# Mutating a nanobody against a bacterial DUF503 protein

The nanobody covers a patch of β-strands and adjoining loops on a bacterial DUF503 domain-containing protein, where exposed aromatic side chains lie beside charged and polar ones. All structures and binding outcomes here are computed, and none is measured.

Target sequence: MIIGVLTLDFFLAYSHSLKEKRRFINSFIGRIQHRFNVSVSEVDFQDSWQRARIAVALVNSEGSMVRQVMDKILAEANDYPEAVLSGHKLDLY

Starting nanobody: QVQLVESGGGLVQAGGSLRLSCAASGFTTEPELMAWYRQAPGKEREWVAAIVVSNGKTKYADSVKGRFTISRDNAKNTVYLQMNSLKPEDTAVYYCYVIDDPDYWGQGTQVTVSA

Here is the predicted structure of the unmutated complex.
């Protein structure tokens, strides 16, 4: 059993308020949940309108499958138009 | 102690160029991201450009894309903003911004572009 956790750090270049940040969070999480069978949530920086930390979790019998899914999600995050992916980390358990 | 020191601002005619510098010191860990913001009189502070420290990826506001270039000197922990083809609407105080918990702002440097 392999549990993958991908942590994504975003800088919200165009955000000027927590309301604008919430729009980004809802858009990104909704897109990921629609396209991938994963758990996803904002996990830090709730008080910041300029930053977001989002975690993605997946369980599978194959570590290669976990890595393939997380690589696709990472590509989505890196190309998302209204945010800058400033850091990421993948942990396998 | 973290310090951000901006320099390179000044008065320039439209069509001219300036290079802003931000020397960053006192970090105990490597910053995650470095950026430039600007604020014109009576307006909200707006983002201009950013560079991701770990991989050098850059991103620009649409209003400056193609005219401004952000870059970093890893050895000196200094970020630059090369501003070309300057317009009067680029007139603002330019701020250096660094993400390293917590976030840090510079004091700002004035850029004035005359018609």
């Amino acid at each position: 059993m392999i549990i993958g956790v991908l942590t994504l750090d975003f800088f919200l270049a165009y955000s000027h308020s927590l309301k604008e940040k919430r729009r980004f969070i809802n858009s990104f999480i909704g897109r990921i949940q629609h396209r991938f069978n994963v758990s996803v949530s904002e996990v830090d920086f709730q008080d910041s309108w300029q930053r977001a930390r989002i975690a993605v979790a997946l369980v599978n019998s194959e570590g290669s499958m976990v890595r393939q899914v997380m690589d696709k999600i990472l590509a989505e995050a890196n190309d998302y138009p209204e945010a800058v992916l400033s850091g990421h980390k993948l942990d396998l358990y | 102690q973290v310090q951000l020191v901006e320099s390179g601002g000044g008065l320039v005619q439209a069509g001219g160029s300036l290079r802003l510098s931000c020397a960053a010191s006192g970090f105990t860990t490597e910053p995650e991201l470095m950026a430039w913001y600007r604020q014109a009189p009576g307006k909200e502070r707006e983002w201009v450009a950013a560079i991701v420290v770990s991989n050098g990826k850059t991103k620009y506001a649409d209003s400056v894309k193609g005219r401004f270039t952000i870059s970093r000197d890893n050895a000196k922990n200094t970020v630059y903003l090369q501003m070309n083809s300057l317009k009067p609407e680029d007139t603002a105080v330019y701020y250096c911004y660094v993400i390293d918990d917590p976030d840090y702002w510079g004091q700002g440097t004035q850029v004035t572009v005359s018609a």

Numbering runs sequentially along each chain, not by an antibody scheme. At the start, the binder's Leu33, Tyr37, Trp47, Ala50, Tyr97 and Ile99 surround target Phe11, while its Glu32 and Asp103 pair with target Arg51. All mutations are in the binder.

## Mutant 1

The mutations are Glu30→Lys, Glu32→Gln, Gly56→Asp and Asp103→Glu. Glu32 and Asp103 form salt bridges with target Arg51, and Glu32 also lies by target Asp9 and Ser86; the others make no lasting contact. The set renders the binder about as potent as before in the prediction, and is not kept.

Gln32 hydrogen-bonds to target Asp9, and Glu103 retains its salt bridge. Relieving repulsion at position 32 may offset the ion pair lost there.

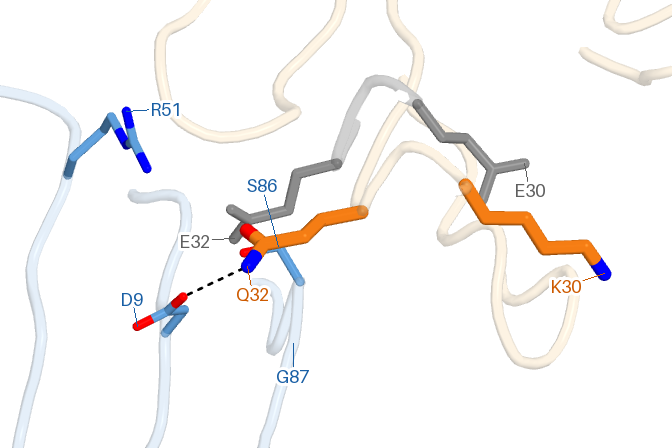
Glu32→Gln and Glu30→Lys with target Asp9, Arg51 and Ser86; old side chains are gray, new ones orange and target residues blue. The close-ups each come from a single predicted structure, whose polar contacts are dashed; some don't hold up in repeat predictions, and the text doesn't count them.

## Mutant 2

Glu32→Met and Leu33→Phe replace CDR1 residues touching target Asp9, Arg51 and Ser86, and Phe11 and Ser86, respectively. With both applied, predicted binding is greatly reduced.

No reliable pose emerges. A ring at position 33 might crowd target Phe11.

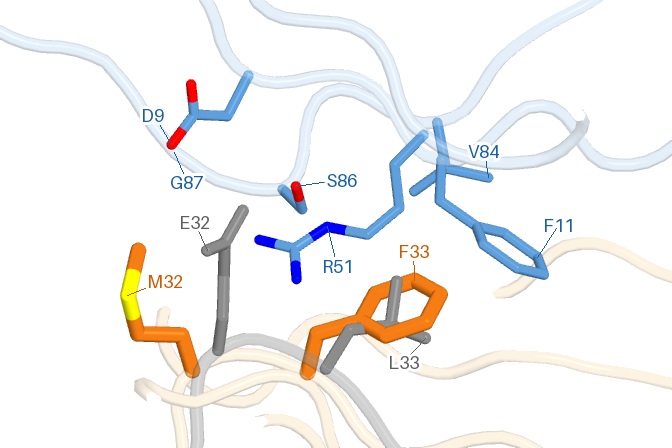
Leu33→Phe and Glu32→Met with target Asp9, Phe11, Arg51 and Ser86.

## Mutant 3

Val52→Ile and Tyr97→Thr change residues resting against target Ser86 and Phe11, respectively. Following these mutations, the binder is predicted to bind far more weakly.

Its placement is uncertain, leaving no contacts to show which mutation matters.

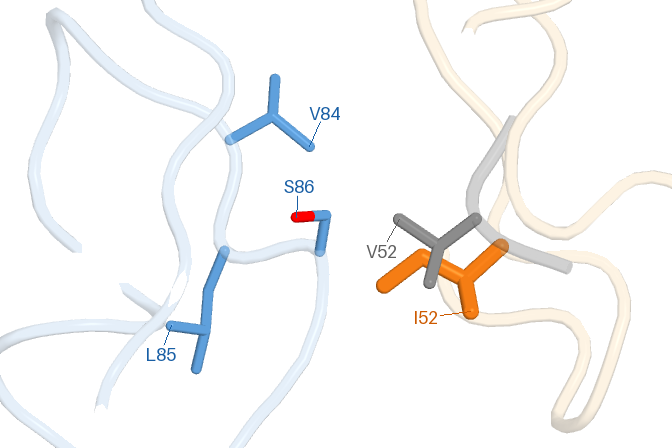
Val52→Ile with target Val84, Leu85 and Ser86.

## Mutant 4

Ile99→Glu and Asp101→Glu alter CDR3, where Ile99 touches target Phe11 and Arg51 and Asp101 only grazes Arg51. When they are introduced, modelled binding is improved, making this the running best.

Glu99 lies against target Arg51 and hydrogen-bonds to target Ser86. The longer Glu101 reaches target Phe45 and forms a salt bridge with target Arg53. Acids plausibly suit this arginine-bearing patch.

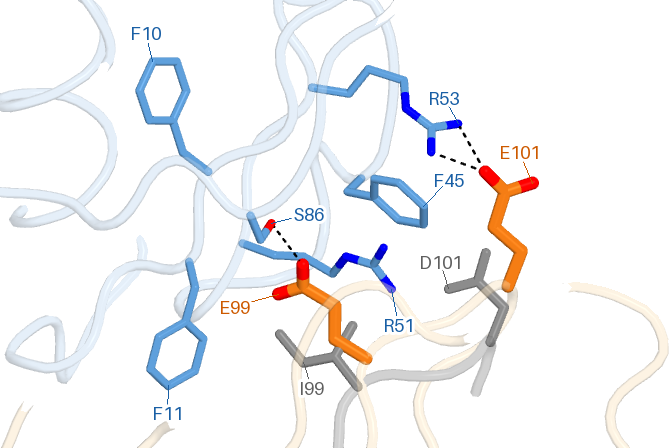
Ile99→Glu and Asp101→Glu with target Phe45, Arg51, Arg53 and Ser86.

## Mutant 5

Leu33→Gln replaces a contact with target Phe11 and Ser86, and Lys59→Thr a faint one with target Tyr14, Pro81 and Val84. The pair renders the binder far less potent in the model.

The complex is unresolved. A polar amide may be a poor substitute for leucine against an aromatic ring.

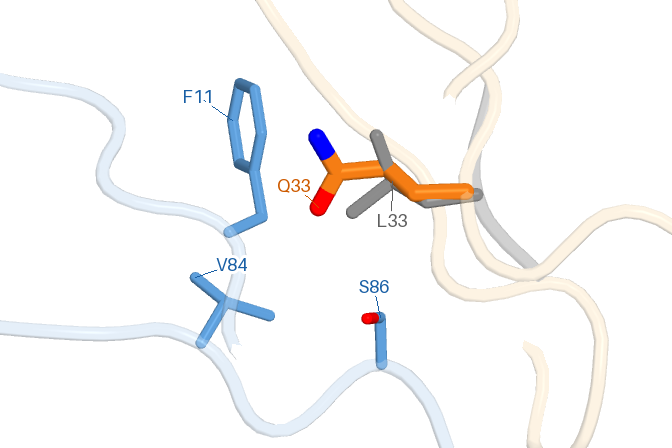
Leu33→Gln, overlaid on the earlier pose, with target Phe11, Val84 and Ser86.

## Mutant 6

Tyr97→Gln removes a ring touching target Phe11 and Gln50, while Glu101→Asp shortens the acid meeting target Phe45 and Arg53. With these applied, expected binding falls sharply.

No dependable pose results. Asp101 may fall short of target Arg53, but the starting design docks with it, so that is an incomplete explanation.

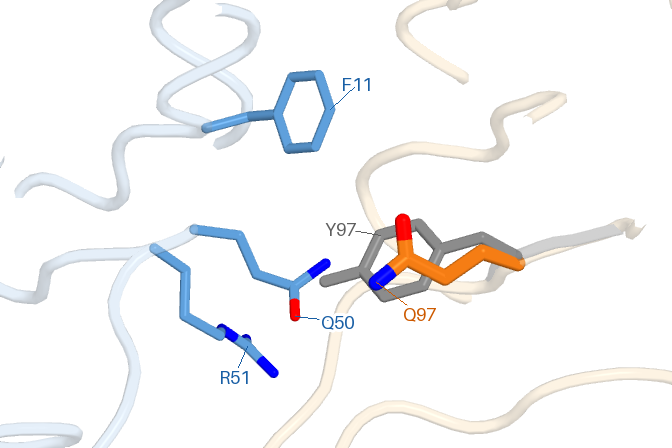
Tyr97→Gln, overlaid on the earlier pose, with target Phe11, Gln50 and Arg51.

## Mutant 7

This mutant combines Leu33→Lys, Tyr97→Phe, Asp100→Tyr and Glu101→Ile. Leu33 and Tyr97 flank target Phe11, Asp100 makes a backbone hydrogen bond with target Arg51, and Glu101 pairs with target Arg53. Afterwards, predicted binding is much weaker.

Docking is uncertain. Adding charge beside target Phe11 and removing a salt bridge could both contribute.

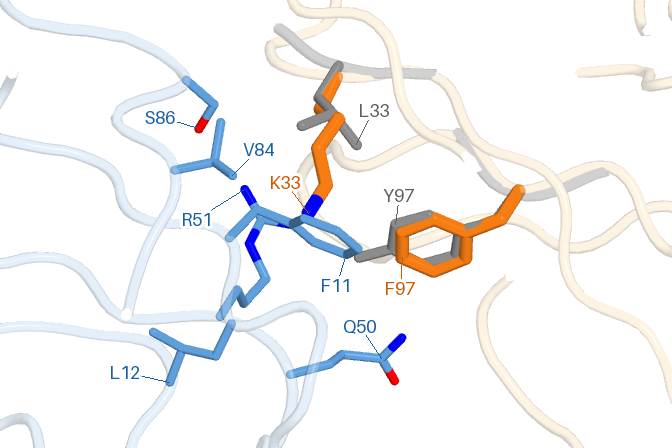
Leu33→Lys and Tyr97→Phe, overlaid on the earlier pose, with target Phe11, Gln50 and Ser86.

## Mutant 8

Ala50→Ile and Tyr97→Leu both change neighbors of target Phe11. When they enter the running best, computed binding is severely weakened.

The model finds no convincing arrangement. Isoleucine may need more room than the alanine's site offers.

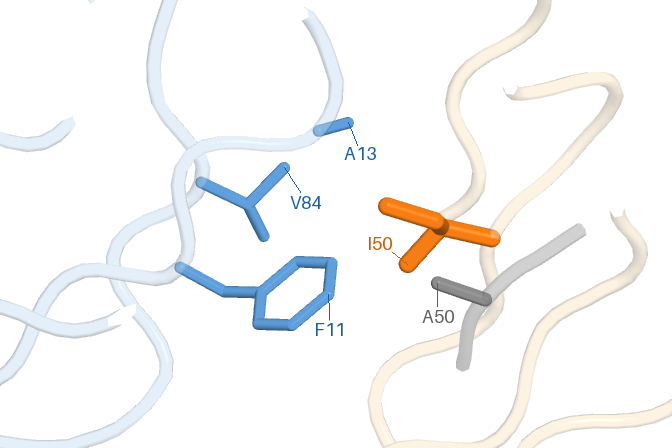
Ala50→Ile with target Phe11, Ala13 and Val84.

## Mutant 9

Leu33→Ile and Ala50→Thr change contacts with target Phe11, while Glu99→Ser and Glu101→Gln remove acids facing target Arg51 and Arg53. Together they render the binder much less potent, as modelled.

With no trustworthy pose, altered shape cannot be separated from lost charge.

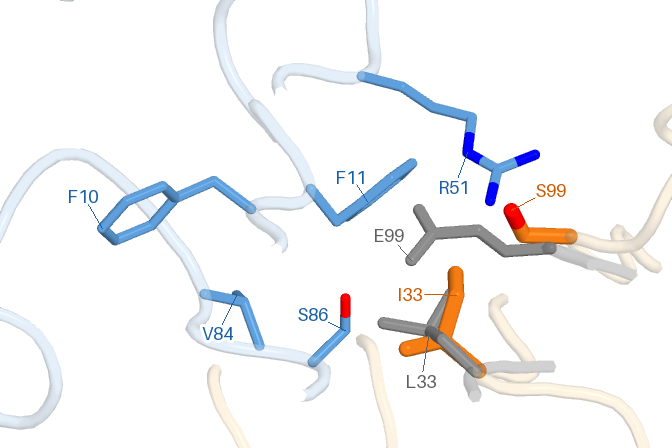
Leu33→Ile and Glu99→Ser with target Phe11, Arg51 and Ser86.

## Mutant 10

Glu99→Arg and Asp103→Gly replace acids lying against target Arg51, with which Asp103 forms a salt bridge. With both applied, predicted binding is reduced.

Arg99 brings positive charge close to target Arg51, and Gly103 makes no lasting contact. Binder Trp47 also slips off target Phe11. Exchanging attraction for repulsion probably explains the loss.

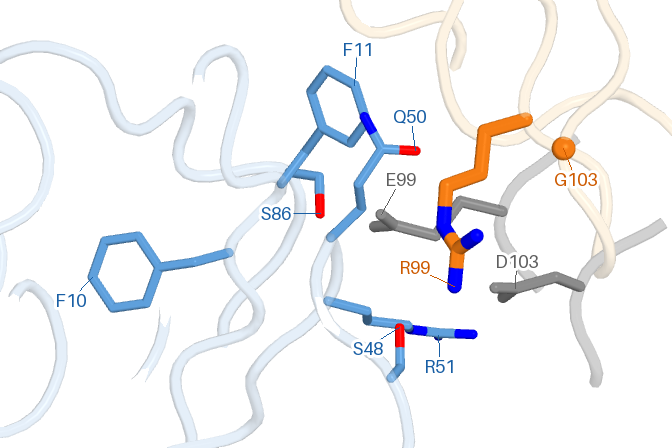
Glu99→Arg and Asp103→Gly with target Gln50, Arg51 and Ser86.

## Mutant 11

Leu33→Phe comes with Ser54→Leu. Leu33 meets target Phe11 and Ser86, and Ser54 just brushes the latter. Following these mutations, the binder is expected to bind far more weakly.

The pose is unreliable. Phe33 is shared with mutant 2, which strengthens the suspicion of crowding without proving it.

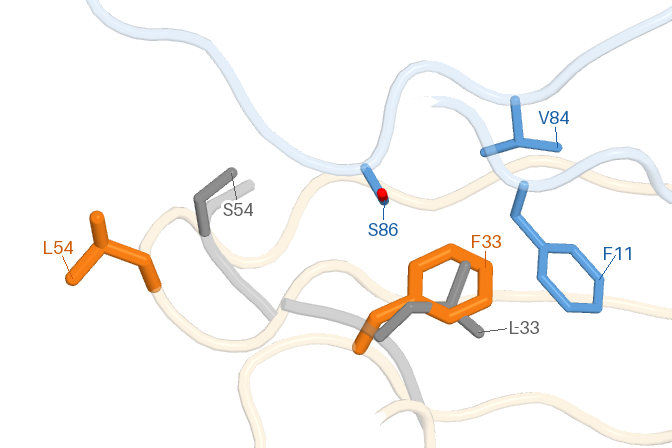
Leu33→Phe and Ser54→Leu with target Phe11, Val84 and Ser86.

## Mutant 12

Val52→Pro changes a contact with target Ser86, and Asp103→Tyr removes a salt-bridge partner of target Arg51. When they are introduced, modelled binding drops steeply.

No clear complex forms. Proline may distort CDR2, compounding the lost ion pair.

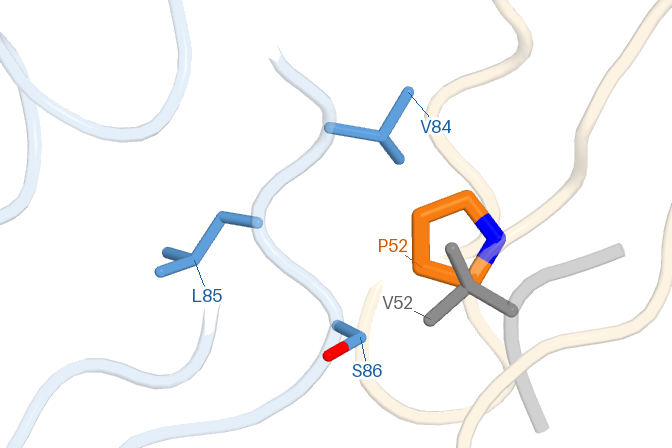
Val52→Pro with target Val84, Leu85 and Ser86.

## Mutant 13

The mutations are Glu32→Gln, Ala50→Asn, Tyr97→Met and Glu101→Lys. Glu32 touches target Asp9, Arg51 and Ser86, Ala50 and Tyr97 touch target Phe11, and Glu101 pairs with target Arg53. The set renders the binder far less potent in the prediction.

Placement is uncertain. Mutant 1 tolerates Gln32, so likelier causes include Lys101 repelling target Arg53 and Asn50 crowding target Phe11.

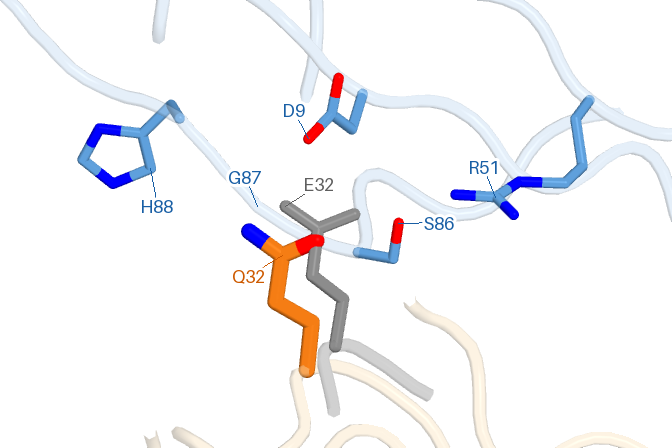
Glu32→Gln with target Asp9, Arg51 and Ser86.

## Mutant 14

Glu32→Leu replaces an acid that pairs with target Arg51 but sits near the like-charged target Asp9. Lys59→Leu replaces a residue skimming target Tyr14, Pro81 and Val84. With both applied, predicted binding is enhanced, and this becomes the running best.

Leu32 rests on target Asp9 and Ser86, and Leu59 on target Val84. Binder Tyr37 shifts from target Phe11 to Gln50, and Tyr97 loosens from that ring. Less repulsion and added nonpolar contact may outweigh the lost salt bridge.

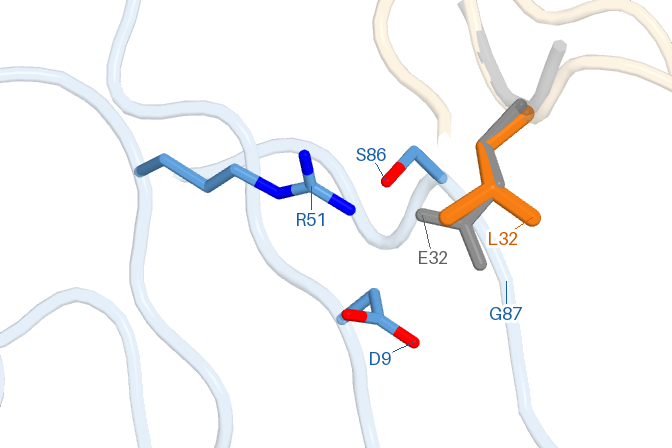
Glu32→Leu with target Asp9, Arg51, Ser86 and Gly87.

## Mutant 15

Leu59→Lys and Glu99→Ile restore starting residues, replacing contacts with target Val84 and with target Arg51 and Ser86, respectively. Following this reversal, the binder is predicted to bind more weakly.

Lys59 still touches target Val84 and hydrogen-bonds to the backbone of target Pro81. Binder Ile99, Tyr37 and Tyr97 return to target Phe11, but this apparently fails to compensate for lost polar contacts, including that of Tyr37 with target Gln50.

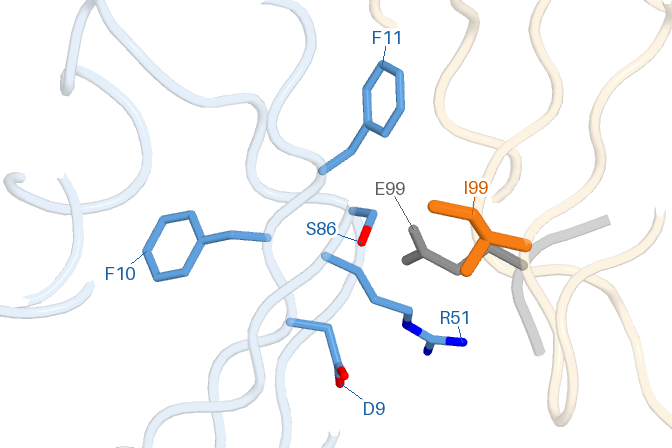
Glu99→Ile with target Phe11, Arg51 and Ser86.

## Mutant 16

Ser54→Gly removes a marginal contact with target Ser86, and Glu99→Ile again replaces the acid by target Arg51 and Ser86. When they enter the running best, computed binding is weakened.

Gly54 has no steady partner. Ile99 touches target Arg51 but has no charge or side-chain hydrogen bonding to offer. As the mutation shared with mutant 15, it is the likelier cause.

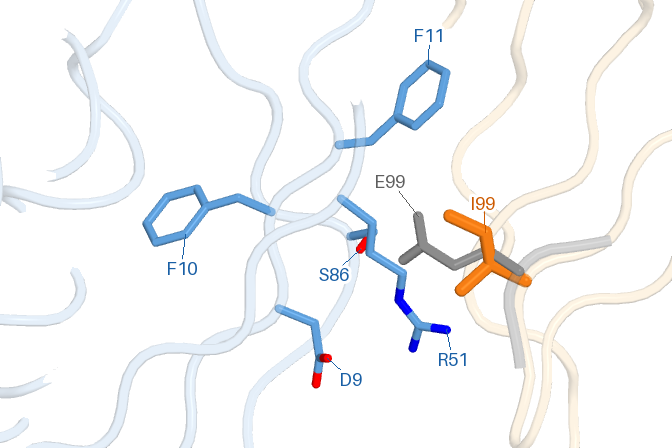
Glu99→Ile with target Asp9, Arg51 and Ser86.

## Mutant 17

Tyr97→Trp enlarges a residue now only grazing target Phe11 and Arg51, and Asp100→Ser changes one with a backbone hydrogen bond to that arginine. The pair renders the binder more potent in the model and is carried forward.

Trp97 reaches target Phe11 and Gln50, and Ser100 keeps the backbone bond. Binder Glu99 gains a salt bridge with target Arg51, though it also nears target Asp9. Either the added packing or the ion pair could help.

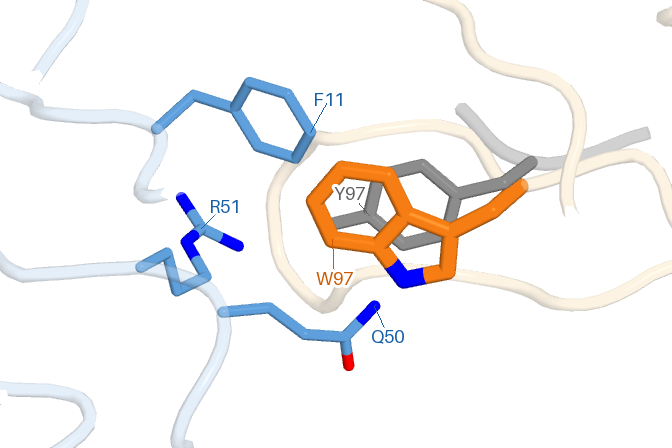
Tyr97→Trp with target Phe11, Gln50 and Arg51.

## Mutant 18

Leu33→Pro replaces the contact with target Phe11 and Ser86, and Ser100→Asp changes a backbone partner of target Arg51. With these applied, expected binding is greatly reduced.

No credible pose remains. Earlier designs dock with Asp100, so suspicion falls on Pro33, which shortens the side chain and constrains the backbone.

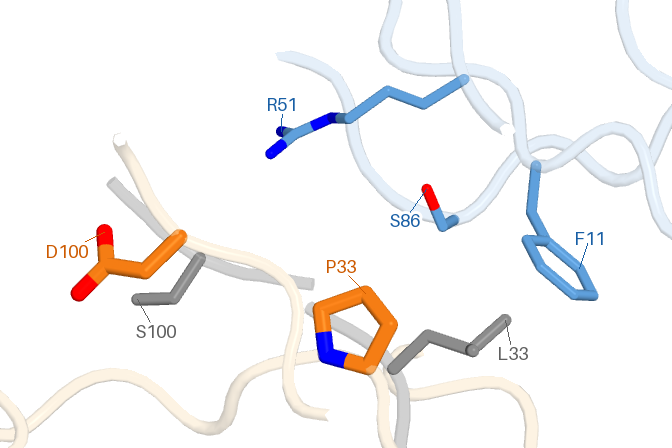
Leu33→Pro and Ser100→Asp, overlaid on the earlier pose, with target Phe11, Arg51 and Ser86.

## Mutant 19

This mutant combines Glu30→Pro, Pro31→Ile, Trp97→Lys and Pro102→Ser. Glu30 and Pro31 make no lasting contact, Trp97 touches target Phe11 and Gln50, and Pro102 brushes target Arg51. Following these mutations, the binder is predicted to bind more strongly, and all are kept.

Ser102 makes a backbone hydrogen bond with target Arg51, while Pro30, Ile31 and Lys97 have no steady partners. Binder Leu32 gains target Gly87, Leu59 gains target Phe11, and Glu99 moves away from target Asp9 and Ser86. Loop rearrangement may be responsible; the contacts do not explain why the tryptophan is dispensable.

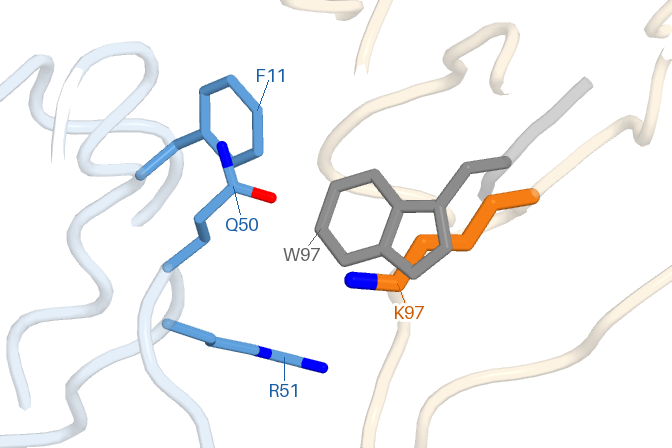
Trp97→Lys with target Phe11, Gln50 and Arg51.

## The final design

Mutant 19 is the overall best, incorporating the mutations of mutants 4, 14 and 17 except Trp97. Its interface is confidently modelled, and its predicted binding is far better than the starting design's.

Final nanobody: QVQLVESGGGLVQAGGSLRLSCAASGFTTPILLMAWYRQAPGKEREWVAAIVVSNGKTLYADSVKGRFTISRDNAKNTVYLQMNSLKPEDTAVYYCKVESESDYWGQGTQVTVSA

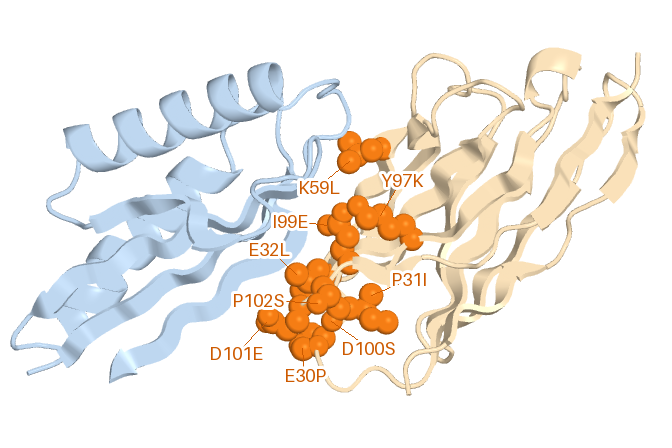
The final complex, with the target pale blue, the binder pale orange and side chains differing from the start as orange spheres.

## What the target wants

The predictions favor nonpolar cover for target Phe11 from binder Leu33, Trp47, Ala50 and Leu59, with Leu59 also meeting target Val84. They favor an uncharged Leu32 over target Asp9, Ser86 and Gly87, and retain binder Tyr37 as a hydrogen-bond partner for target Gln50.

In CDR3 they favor acids: Glu99 and Asp103 for target Arg51, and Glu101 for target Arg53. Serines at binder positions 100 and 102 add backbone hydrogen bonds with target Arg51. Position 97 need not be aromatic.

They disfavor removing or reversing those negative charges, and replacing binder Leu33, Ala50 or Val52. Every mutant changing one of these last three loses a reliable pose, although each also carries other mutations, so the individual assignments remain inferences.